Side-chain replacements in a minibinder against an Aha1-like domain protein

Target sequence: MSTDQQPGHLDASSPDDTLDDTPAADAVVREVVVACSVDHAFEVFTAGIDRWWIRRHHLLDGELAEIGIEPEVDGRVWERSQSGAECTFGRVLAWQPPTVFAFSWQIGPDWAPPAPDAPGSRVSVRFTAVPGGTRVRLVHDQLAAHGEGWDTLYGAVGADGGWAALLRQFAATC

Starting binder sequence: RRPSAYYYMRLAAKIMKEAKKLGMSFREYMALLIRAGRLSPEEAEFIAYFFFSEEEREYFLREAR

Here is the predicted structure of the unmutated complex.
Amino acid sequence: MSTDQQPGHLDASSPDDTLDDTPAADAVVREVVVACSVDHAFEVFTAGIDRWWIRRHHLLDGELAEIGIEPEVDGRVWERSQSGAECTFGRVLAWQPPTVFAFSWQIGPDWAPPAPDAPGSRVSVRFTAVPGGTRVRLVHDQLAAHGEGWDTLYGAVGADGGWAALLRQFAATC
Amino acid sequence: RRPSAYYYMRLAAKIMKEAKKLGMSFREYMALLIRAGRLSPEEAEFIAYFFFSEEEREYFLREAR
Repeated sequence: MSTDQQPGHLDASSPDDTLDDTPAADAVVREVVVACSVDHAFEVFTAGIDRWWIRRHHLLDGELAEIGIEPEVDGRVWERSQSGAECTFGRVLAWQPPTVFAFSWQIGPDWAPPAPDAPGSRVSVRFTAVPGGTRVRLVHDQLAAHGEGWDTLYGAVGADGGWAALLRQFAATC
Repeated sequence: RRPSAYYYMRLAAKIMKEAKKLGMSFREYMALLIRAGRLSPEEAEFIAYFFFSEEEREYFLREAR
């Protein structure tokens, strides 16, 4: 069956194992299918993030000038205001073009620019070829890392205006 | 000058915490605050747009007027 090649180290799991995709109960999961290649979807999601990120979604005072991702593990996920101020709100956790991108989300329930050592939850994005295009699946988990109030953050990023709205903008840009 | 979405997320987080403390759903407590006039029309509109379906948004926006 599907667990034959990845005996999960003393764990071995399910029919497919072993990259276990079952999201935790407190995860937000959103998915779109876009009519473009895996390589293109990855590039639009990452290098092209500023083209689709909703402009009202920003931490710094003033208008959002740019949002960006440094394309490497430990790279910054950052925003810059039109005043020139910048903040980092995440770090790249996985960079495996064109199929996997993951980053920490350091924005806590206070929705303020995070301290450099603020705890981070995890946003994982997987790009999989399917007939007619690419399935892009986003999982935001480990939200309890933010401590008190994490459930309000879960509610916000899981709301219609959270990742669902952002992924619709991403899909429209592909 | 319009506040960022994250200003409204801070407000929504406060509402969610209070709802939980009162044993109410976010939706129920939000409706109570709108009916009591304790959210401005702009606050009610943004939070409803962000958190609720189109049908629910129409309901809450009418309650805010």

The target is an Activator of Hsp90 ATPase homologue 1/2-like C-terminal domain-containing protein from Actinomycetes, and the binder is a helical miniprotein of 65 residues. The site consists mostly of target loops: one carrying Arg56 to Leu59, another carrying Asp110 and Trp111, and a glycine-rich stretch from Ala159 to Gly162. A target helix adds Asp151, Thr152 and Ala156.

The binder's first helix runs from the target's Arg56 loop, across Trp111, to Asp151, while its third helix presents phenylalanines to Arg56, Ala156 and the glycine-rich stretch. All structures and outcomes described here are computed predictions, plausible but untested by experiment.

The first variant changes methionine 9 to serine, at a position in the binder's first helix that rests on target Trp111. The replacement is predicted to be deleterious, and the starting design remains the current lead. Ser9 still reaches the tryptophan, but a small hydroxyl side chain probably covers the indole less well than a long, nonpolar one.

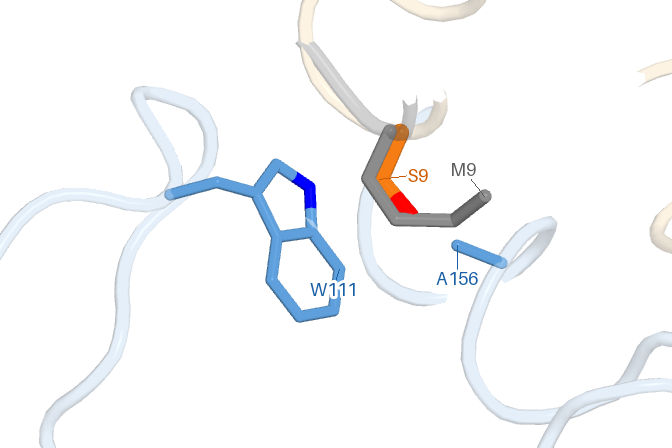
Methionine 9 (gray) to serine (orange), with target Trp111 and Ala156 in blue. These views use one predicted model apiece and draw its polar contacts as dashes; the description keeps to bonds found in a majority of the models.

Next comes arginine 2 to tryptophan. This binder arginine lies against target Arg56, bringing like charges together. The predicted effect is neutral, so the arginine stays. Trp2 makes no lasting contact, and any relief from repulsion may be offset by the lost packing.

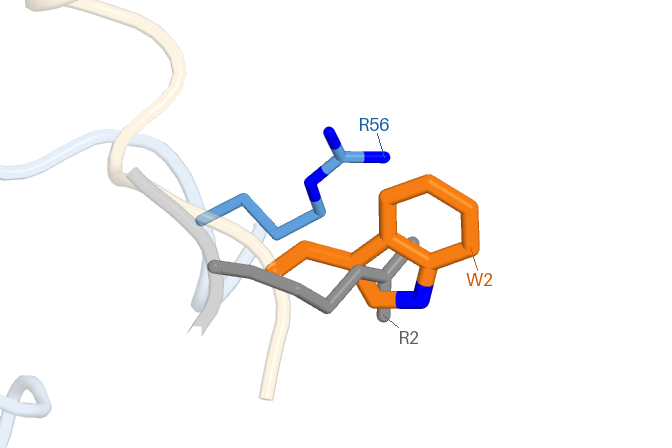
Arginine 2 to tryptophan, shown with target Arg56.

Lysine 17 to asparagine alters a first-helix residue that only grazes target Thr152. This variant outperforms the starting design in silico and becomes the current lead. Asn17 touches the threonine just as lightly, so the contacts do not explain the gain.

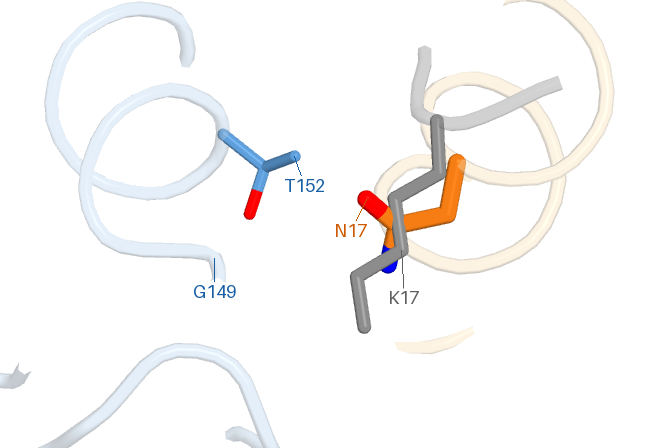
Lysine 17 to asparagine, near target Gly149 and Thr152.

The following variant pairs lysine 20 to phenylalanine with serine 25 to proline. Binder Lys20 forms a salt bridge with target Asp151, whereas Ser25 sits in a loop off the interface. The result is a large predicted loss. Neither new residue holds on to the target. Losing the salt bridge is a likely cause, although proline could also strain the loop.

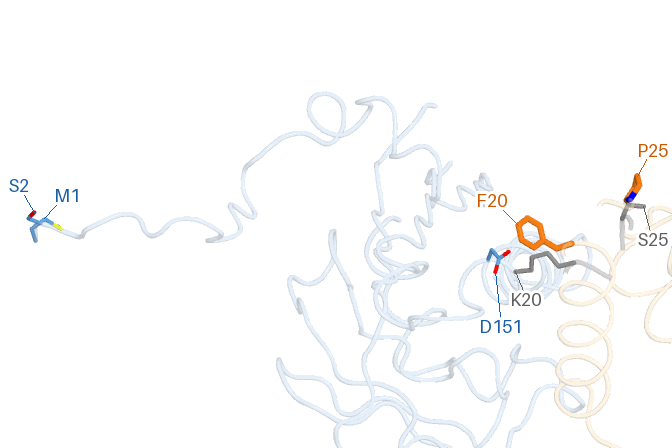
Lysine 20 to phenylalanine and serine 25 to proline, with target Met1, Ser2 and Asp151.

Methionine 9 to glutamine returns to the binder residue over target Trp111. The variant is expected to be a weaker binder than the current lead. Gln9 keeps the contact and is about as long as methionine, which suggests that polarity is itself a handicap here: an amide is costly to bury without hydrogen-bond partners.

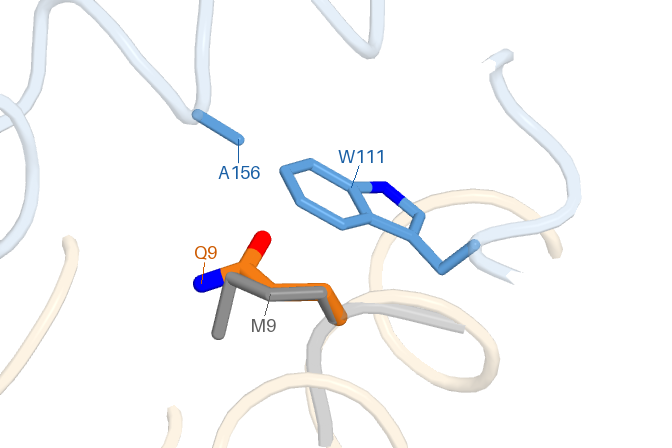
Methionine 9 to glutamine, beside target Trp111 and Ala156.

In the binder's second helix, glutamate 28 to isoleucine replaces a residue with no regular partner on the target. It is predicted to be neutral and is not kept. The isoleucine is equally unengaged, which may be why removing the charge matters so little.

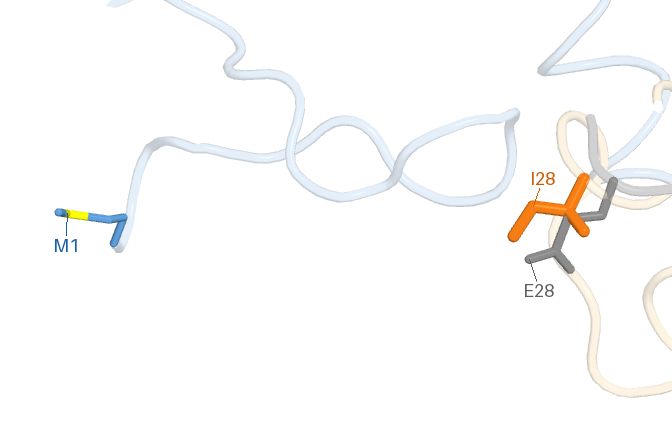
Glutamate 28 to isoleucine, shown with target Met1.

Serine 40 to threonine adds a methyl group to a binder loop away from the site. In silico, this variant is level with the current lead, which stands. Thr40 also stays clear of the target, as one would expect of so modest a change.

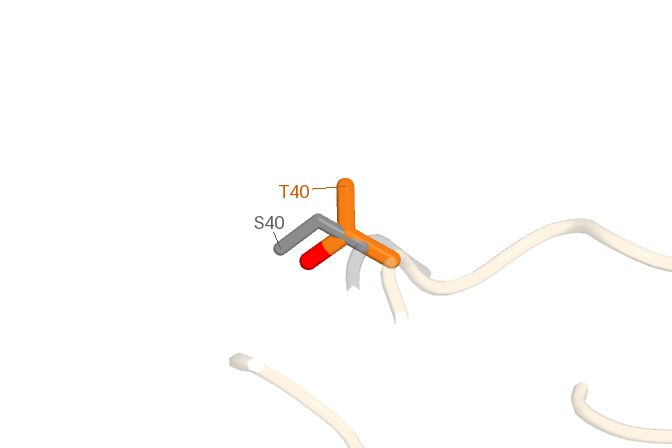
Serine 40 to threonine, with no target residue near enough to appear.

The next variant combines proline 3 to leucine, serine 4 to glutamine and phenylalanine 52 to isoleucine. In the current lead, the Pro3 backbone hydrogen-bonds to target Arg56, Ser4 sits against target His58 and bonds to its backbone, and Phe52 brushes target Asp160. The combination is predicted to be strongly deleterious. Gln4 lies against target His58 and Asp61, and Ile52 still brushes Asp160, but both hydrogen bonds are gone. The binder also shifts, costing its Arg2, Tyr6 and Arg10 some of their contacts. A rigid proline and a small serine plausibly position the start of the first helix, though the replacements cannot be judged separately.

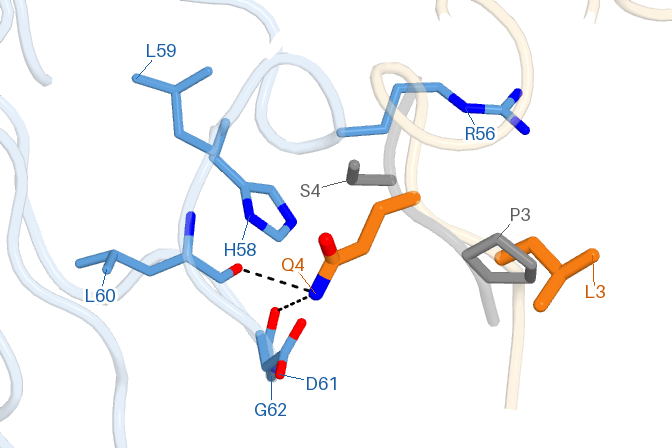
Proline 3 to leucine and serine 4 to glutamine, along the target loop containing Arg56, His58 and Asp61.

Serine 25 to phenylalanine puts a large ring at a binder loop position that does not engage the target. Neither gain nor loss is predicted, and the serine is retained. The ring finds no stable contact, so its hydrophobic surface apparently goes unused.

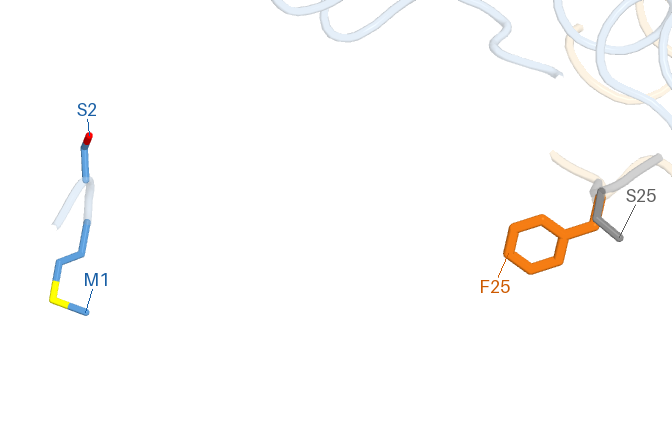
Serine 25 to phenylalanine, with target Met1 and Ser2.

Lysine 20 to arginine, arginine 27 to glutamine and phenylalanine 50 to isoleucine are made together. Binder Lys20 pairs with target Asp151, and Arg27 is off the interface. Phe50 nestles against target Ala156, Ala159, Gly161 and Gly162, with a main-chain hydrogen bond to Gly161. The variant underperforms badly in silico. Arg20 preserves the salt bridge and Gln27 remains uninvolved, but Ile50 only skims the glycine-rich stretch and loses the hydrogen bond, while nearby packing rearranges. Position 50 is the main suspect, since glycines expose backbone that a flat ring can cover better than a branched side chain.

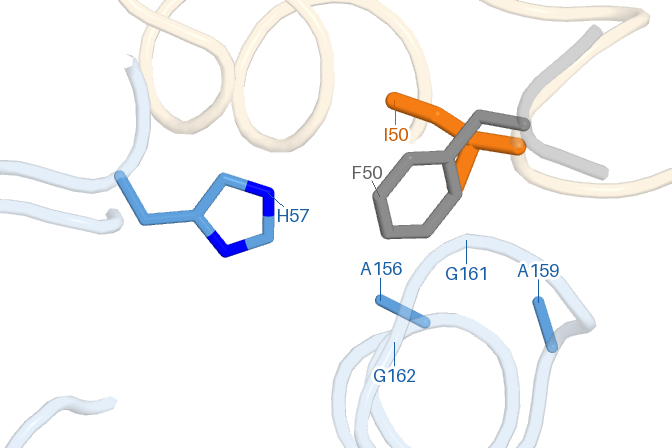
Phenylalanine 50 to isoleucine, among target His57, Ala156, Ala159, Gly161 and Gly162.

Methionine 9 to tyrosine introduces an aromatic ring where the binder meets target Trp111. A much weaker binder is predicted. The complex can no longer be modelled with confidence, so there are no reliable contacts to read, but the ring may be too bulky for this space.

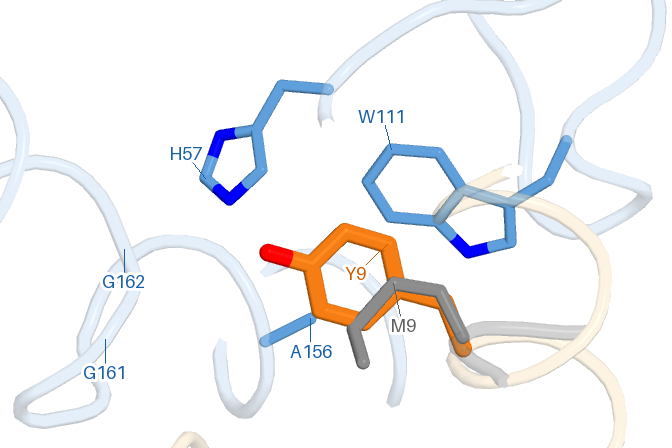
Methionine 9 to tyrosine, with target His57, Trp111, Ala156 and Gly161.

Another variant carries arginine 2 to leucine, alanine 5 to lysine and phenylalanine 50 to isoleucine. Binder Arg2 leans on target Arg56, Ala5 fits against target Arg56 and His57 with a main-chain hydrogen bond to the former, and Phe50 covers the glycine-rich stretch. The predicted loss is large, and the binder has no well-defined placement. Lysine may not fit where alanine sat so close, but the isoleucine also appeared in an earlier large loss and might account for this one unaided.

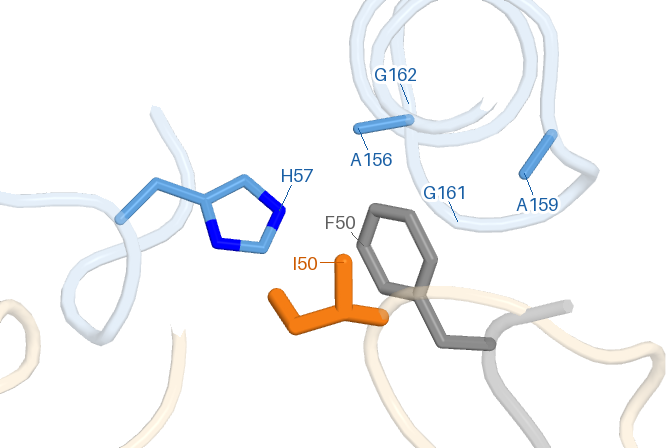
Phenylalanine 50 to isoleucine, shown with target His57, Ala156, Ala159, Gly161 and Gly162.

Tyrosine 8 to glutamate, arginine 10 to glutamate and glutamate 28 to aspartate come next. Binder Tyr8 grazes target Arg56, Arg10 lies over target Asp110 and Trp111 and bonds to the tryptophan's backbone, and Glu28 has no partner. This set is predicted to be deleterious. Glu10 hardly reaches the target, Glu8 and Asp28 make no firm contact, and the binder's N-terminal region loses part of its hold on target Arg56 and His57. A carboxylate facing target Asp110 is a plausible contributor, as it brings like charge and cannot donate arginine's hydrogen bond.

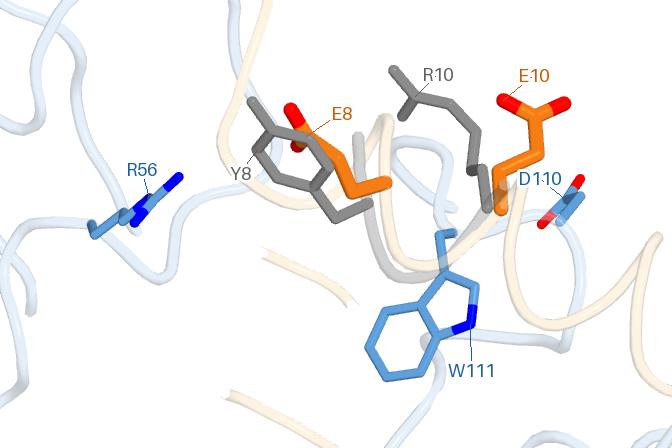
Arginine 10 to glutamate and tyrosine 8 to glutamate, with target Arg56, Asp110 and Trp111.

Asparagine 17 to methionine is then combined with phenylalanine 50 to tyrosine and arginine 65 to glutamine. Binder Asn17 lightly touches target Thr152, Phe50 lies on target Ala156 and the glycine-rich stretch, and the terminal Arg65 is free. The variant is expected to be a stronger binder, and all three replacements enter the current lead. Met17 now rests on Thr152, while Gln65 stays free. Tyr50 keeps most of the ring packing and the main-chain bond, and adds hydrogen bonds to the backbone of target Ala156 and Gly162. A hydroxyl suits such exposed backbone, but the methionine may share the credit.

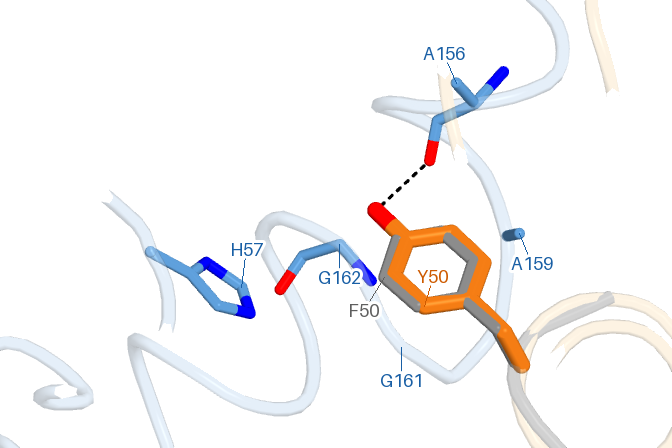
Phenylalanine 50 to tyrosine, among target His57, Ala156, Ala159, Gly161 and Gly162.

Tyrosine 6 to leucine and tyrosine 8 to histidine both fall in the first helix. Binder Tyr6 spans target His57, His58, Leu59 and Trp111, while Tyr8 just reaches target Arg56. The pair falls far short of the current lead in silico. Leu6 retains Leu59 and Trp111 but loses the histidines, and His8 is disengaged. Binder Ser4 and Ala5 also lose their hydrogen bonds to the Arg56 loop, suggesting that this end of the helix is less well seated.

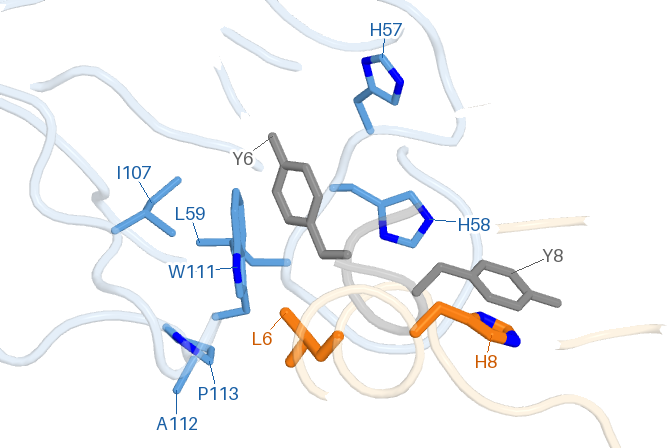
Tyrosine 6 to leucine and tyrosine 8 to histidine, near target His57, His58, Leu59 and Trp111.

Phenylalanine 46 to isoleucine changes the third-helix residue that lies against target Arg56. It is predicted to be highly deleterious. Ile46 no longer holds that contact, and binder Tyr50, a turn away, loses its grip on target Ala156 and Ala159, although Phe51 picks up target Gly155. The ring probably both offers the arginine an aromatic face and helps keep Tyr50 in place.

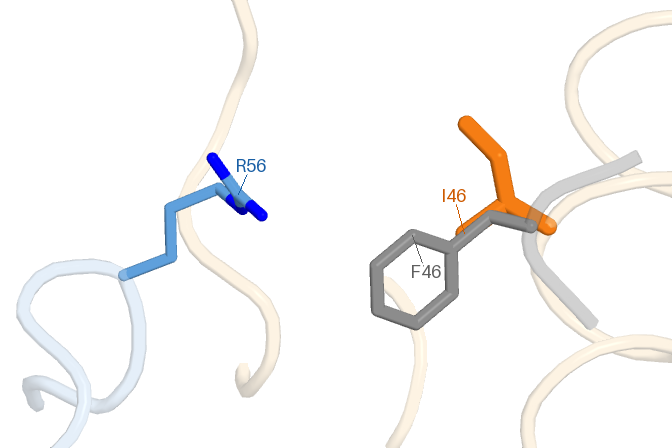
Phenylalanine 46 to isoleucine, beside target Arg56.

Methionine 9 to leucine is paired with isoleucine 34 to tyrosine. The methionine contacts target Trp111, and the isoleucine, in the second helix, is outside the interface. This is a predicted gain, and both replacements are carried into the current lead. Leu9 sits on the same tryptophan and Tyr34 stays off the target, so the contacts do not reveal the cause. Leucine may supply a nonpolar surface with less flexibility to lose on binding, but an effect of Tyr34 cannot be excluded.

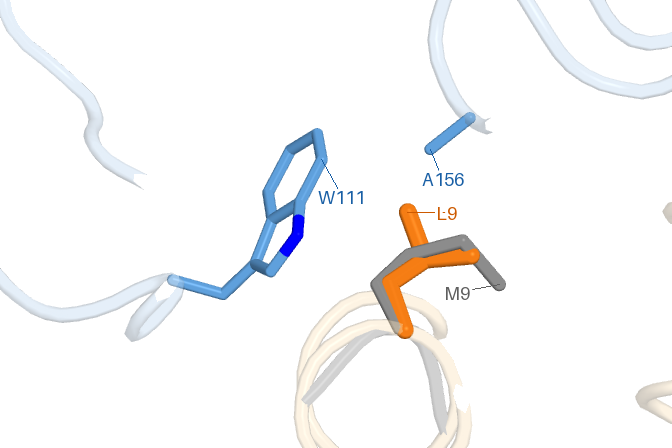
Methionine 9 to leucine, with target Trp111 and Ala156.

Tyrosine 6 to leucine is now made alone, removing the ring that bridges target His57, His58, Leu59 and Trp111. The variant is expected to be a far weaker binder. Leu6 keeps the other partners but misses His57, and binder Arg10 comes away from target Asp110. This replacement is thus sufficient for a large predicted loss, probably because leucine lacks the reach and breadth to fill the space between the two loops.

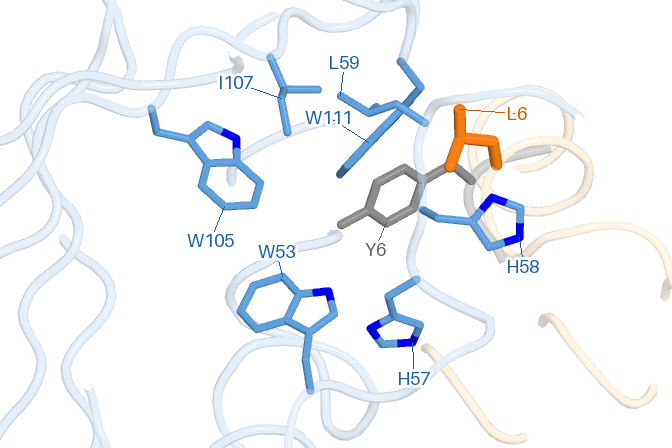
Tyrosine 6 to leucine, among target Trp53, His57, His58, Leu59, Trp105 and Trp111.

Arginine 1 to tyrosine comes with leucine 9 to tyrosine. Binder Arg1 has a glancing contact with target Glu63, and Leu9 rests on target Trp111. The variant underperforms by a wide margin in silico. Tyr1 makes no steady contact. Tyr9 touches target Trp111 and Ala156 and hydrogen-bonds to the Gly161 backbone, but binder Tyr50 loses its bond to Ala156 and its packing on Ala156 and Ala159. Tyr9 and Tyr50 seem to compete for space, which would fit the earlier loss with tyrosine alone at position 9.

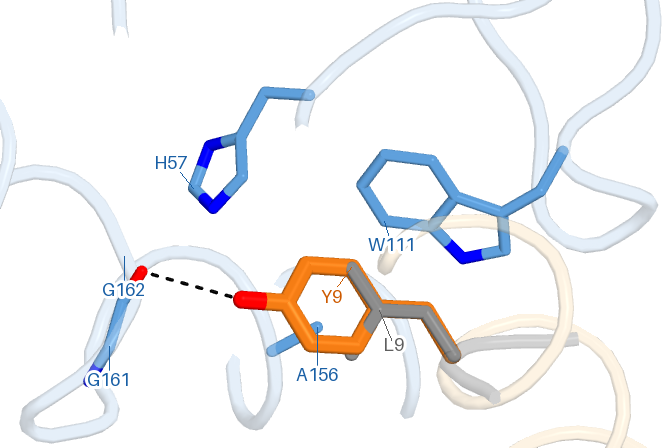
Leucine 9 to tyrosine, with target His57, Trp111, Ala156, Gly161 and Gly162.

The best design overall is therefore the one carrying Leu9, Met17, Tyr34, Tyr50 and Gln65. It far outperforms the starting design in silico, and its interface is modelled with confidence.

Final binder sequence: RRPSAYYYLRLAAKIMMEAKKLGMSFREYMALLYRAGRLSPEEAEFIAYYFFSEEEREYFLREAQ

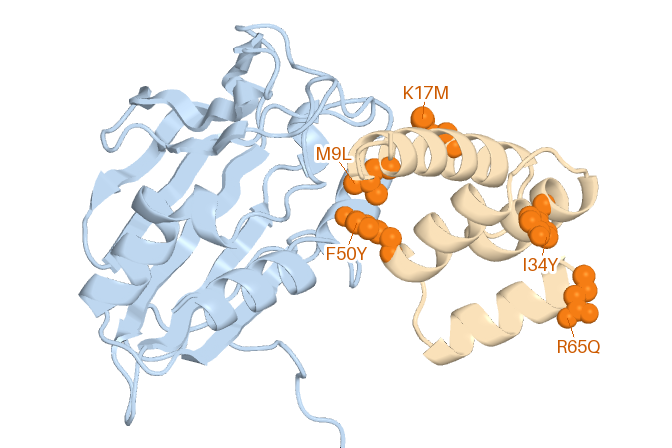
The final complex, with the target in pale blue, the binder in pale orange and the side chains that differ from the start as orange spheres.

For this target, the predictions favor an interface carried by the binder's first and third helices, with aromatic rings in specific places. Tyr6 bridges the target's His57 region and Trp111, Phe46 meets target Arg56, and Tyr50, supported by Phe51, covers target Ala156 and the glycine-rich stretch, where it can also hydrogen-bond to backbone. Binder position 9 does best with a medium-sized nonpolar side chain, leucine or methionine, against target Trp111.

Around this core, the evidence comes from combined replacements and is less direct. It favors keeping the binder's compact Pro3, Ser4 and Ala5 along the Arg56 loop, Arg10 beside target Asp110, and a positive charge at position 20 opposite target Asp151. The predictions argue against polar or bulky aromatic residues at binder position 9, an acid at 10, and branched aliphatic side chains in place of the rings at 6, 46 and probably 50. Adding hydrophobic bulk where it finds no partner, as at binder positions 2, 25 and 28, brings no predicted benefit.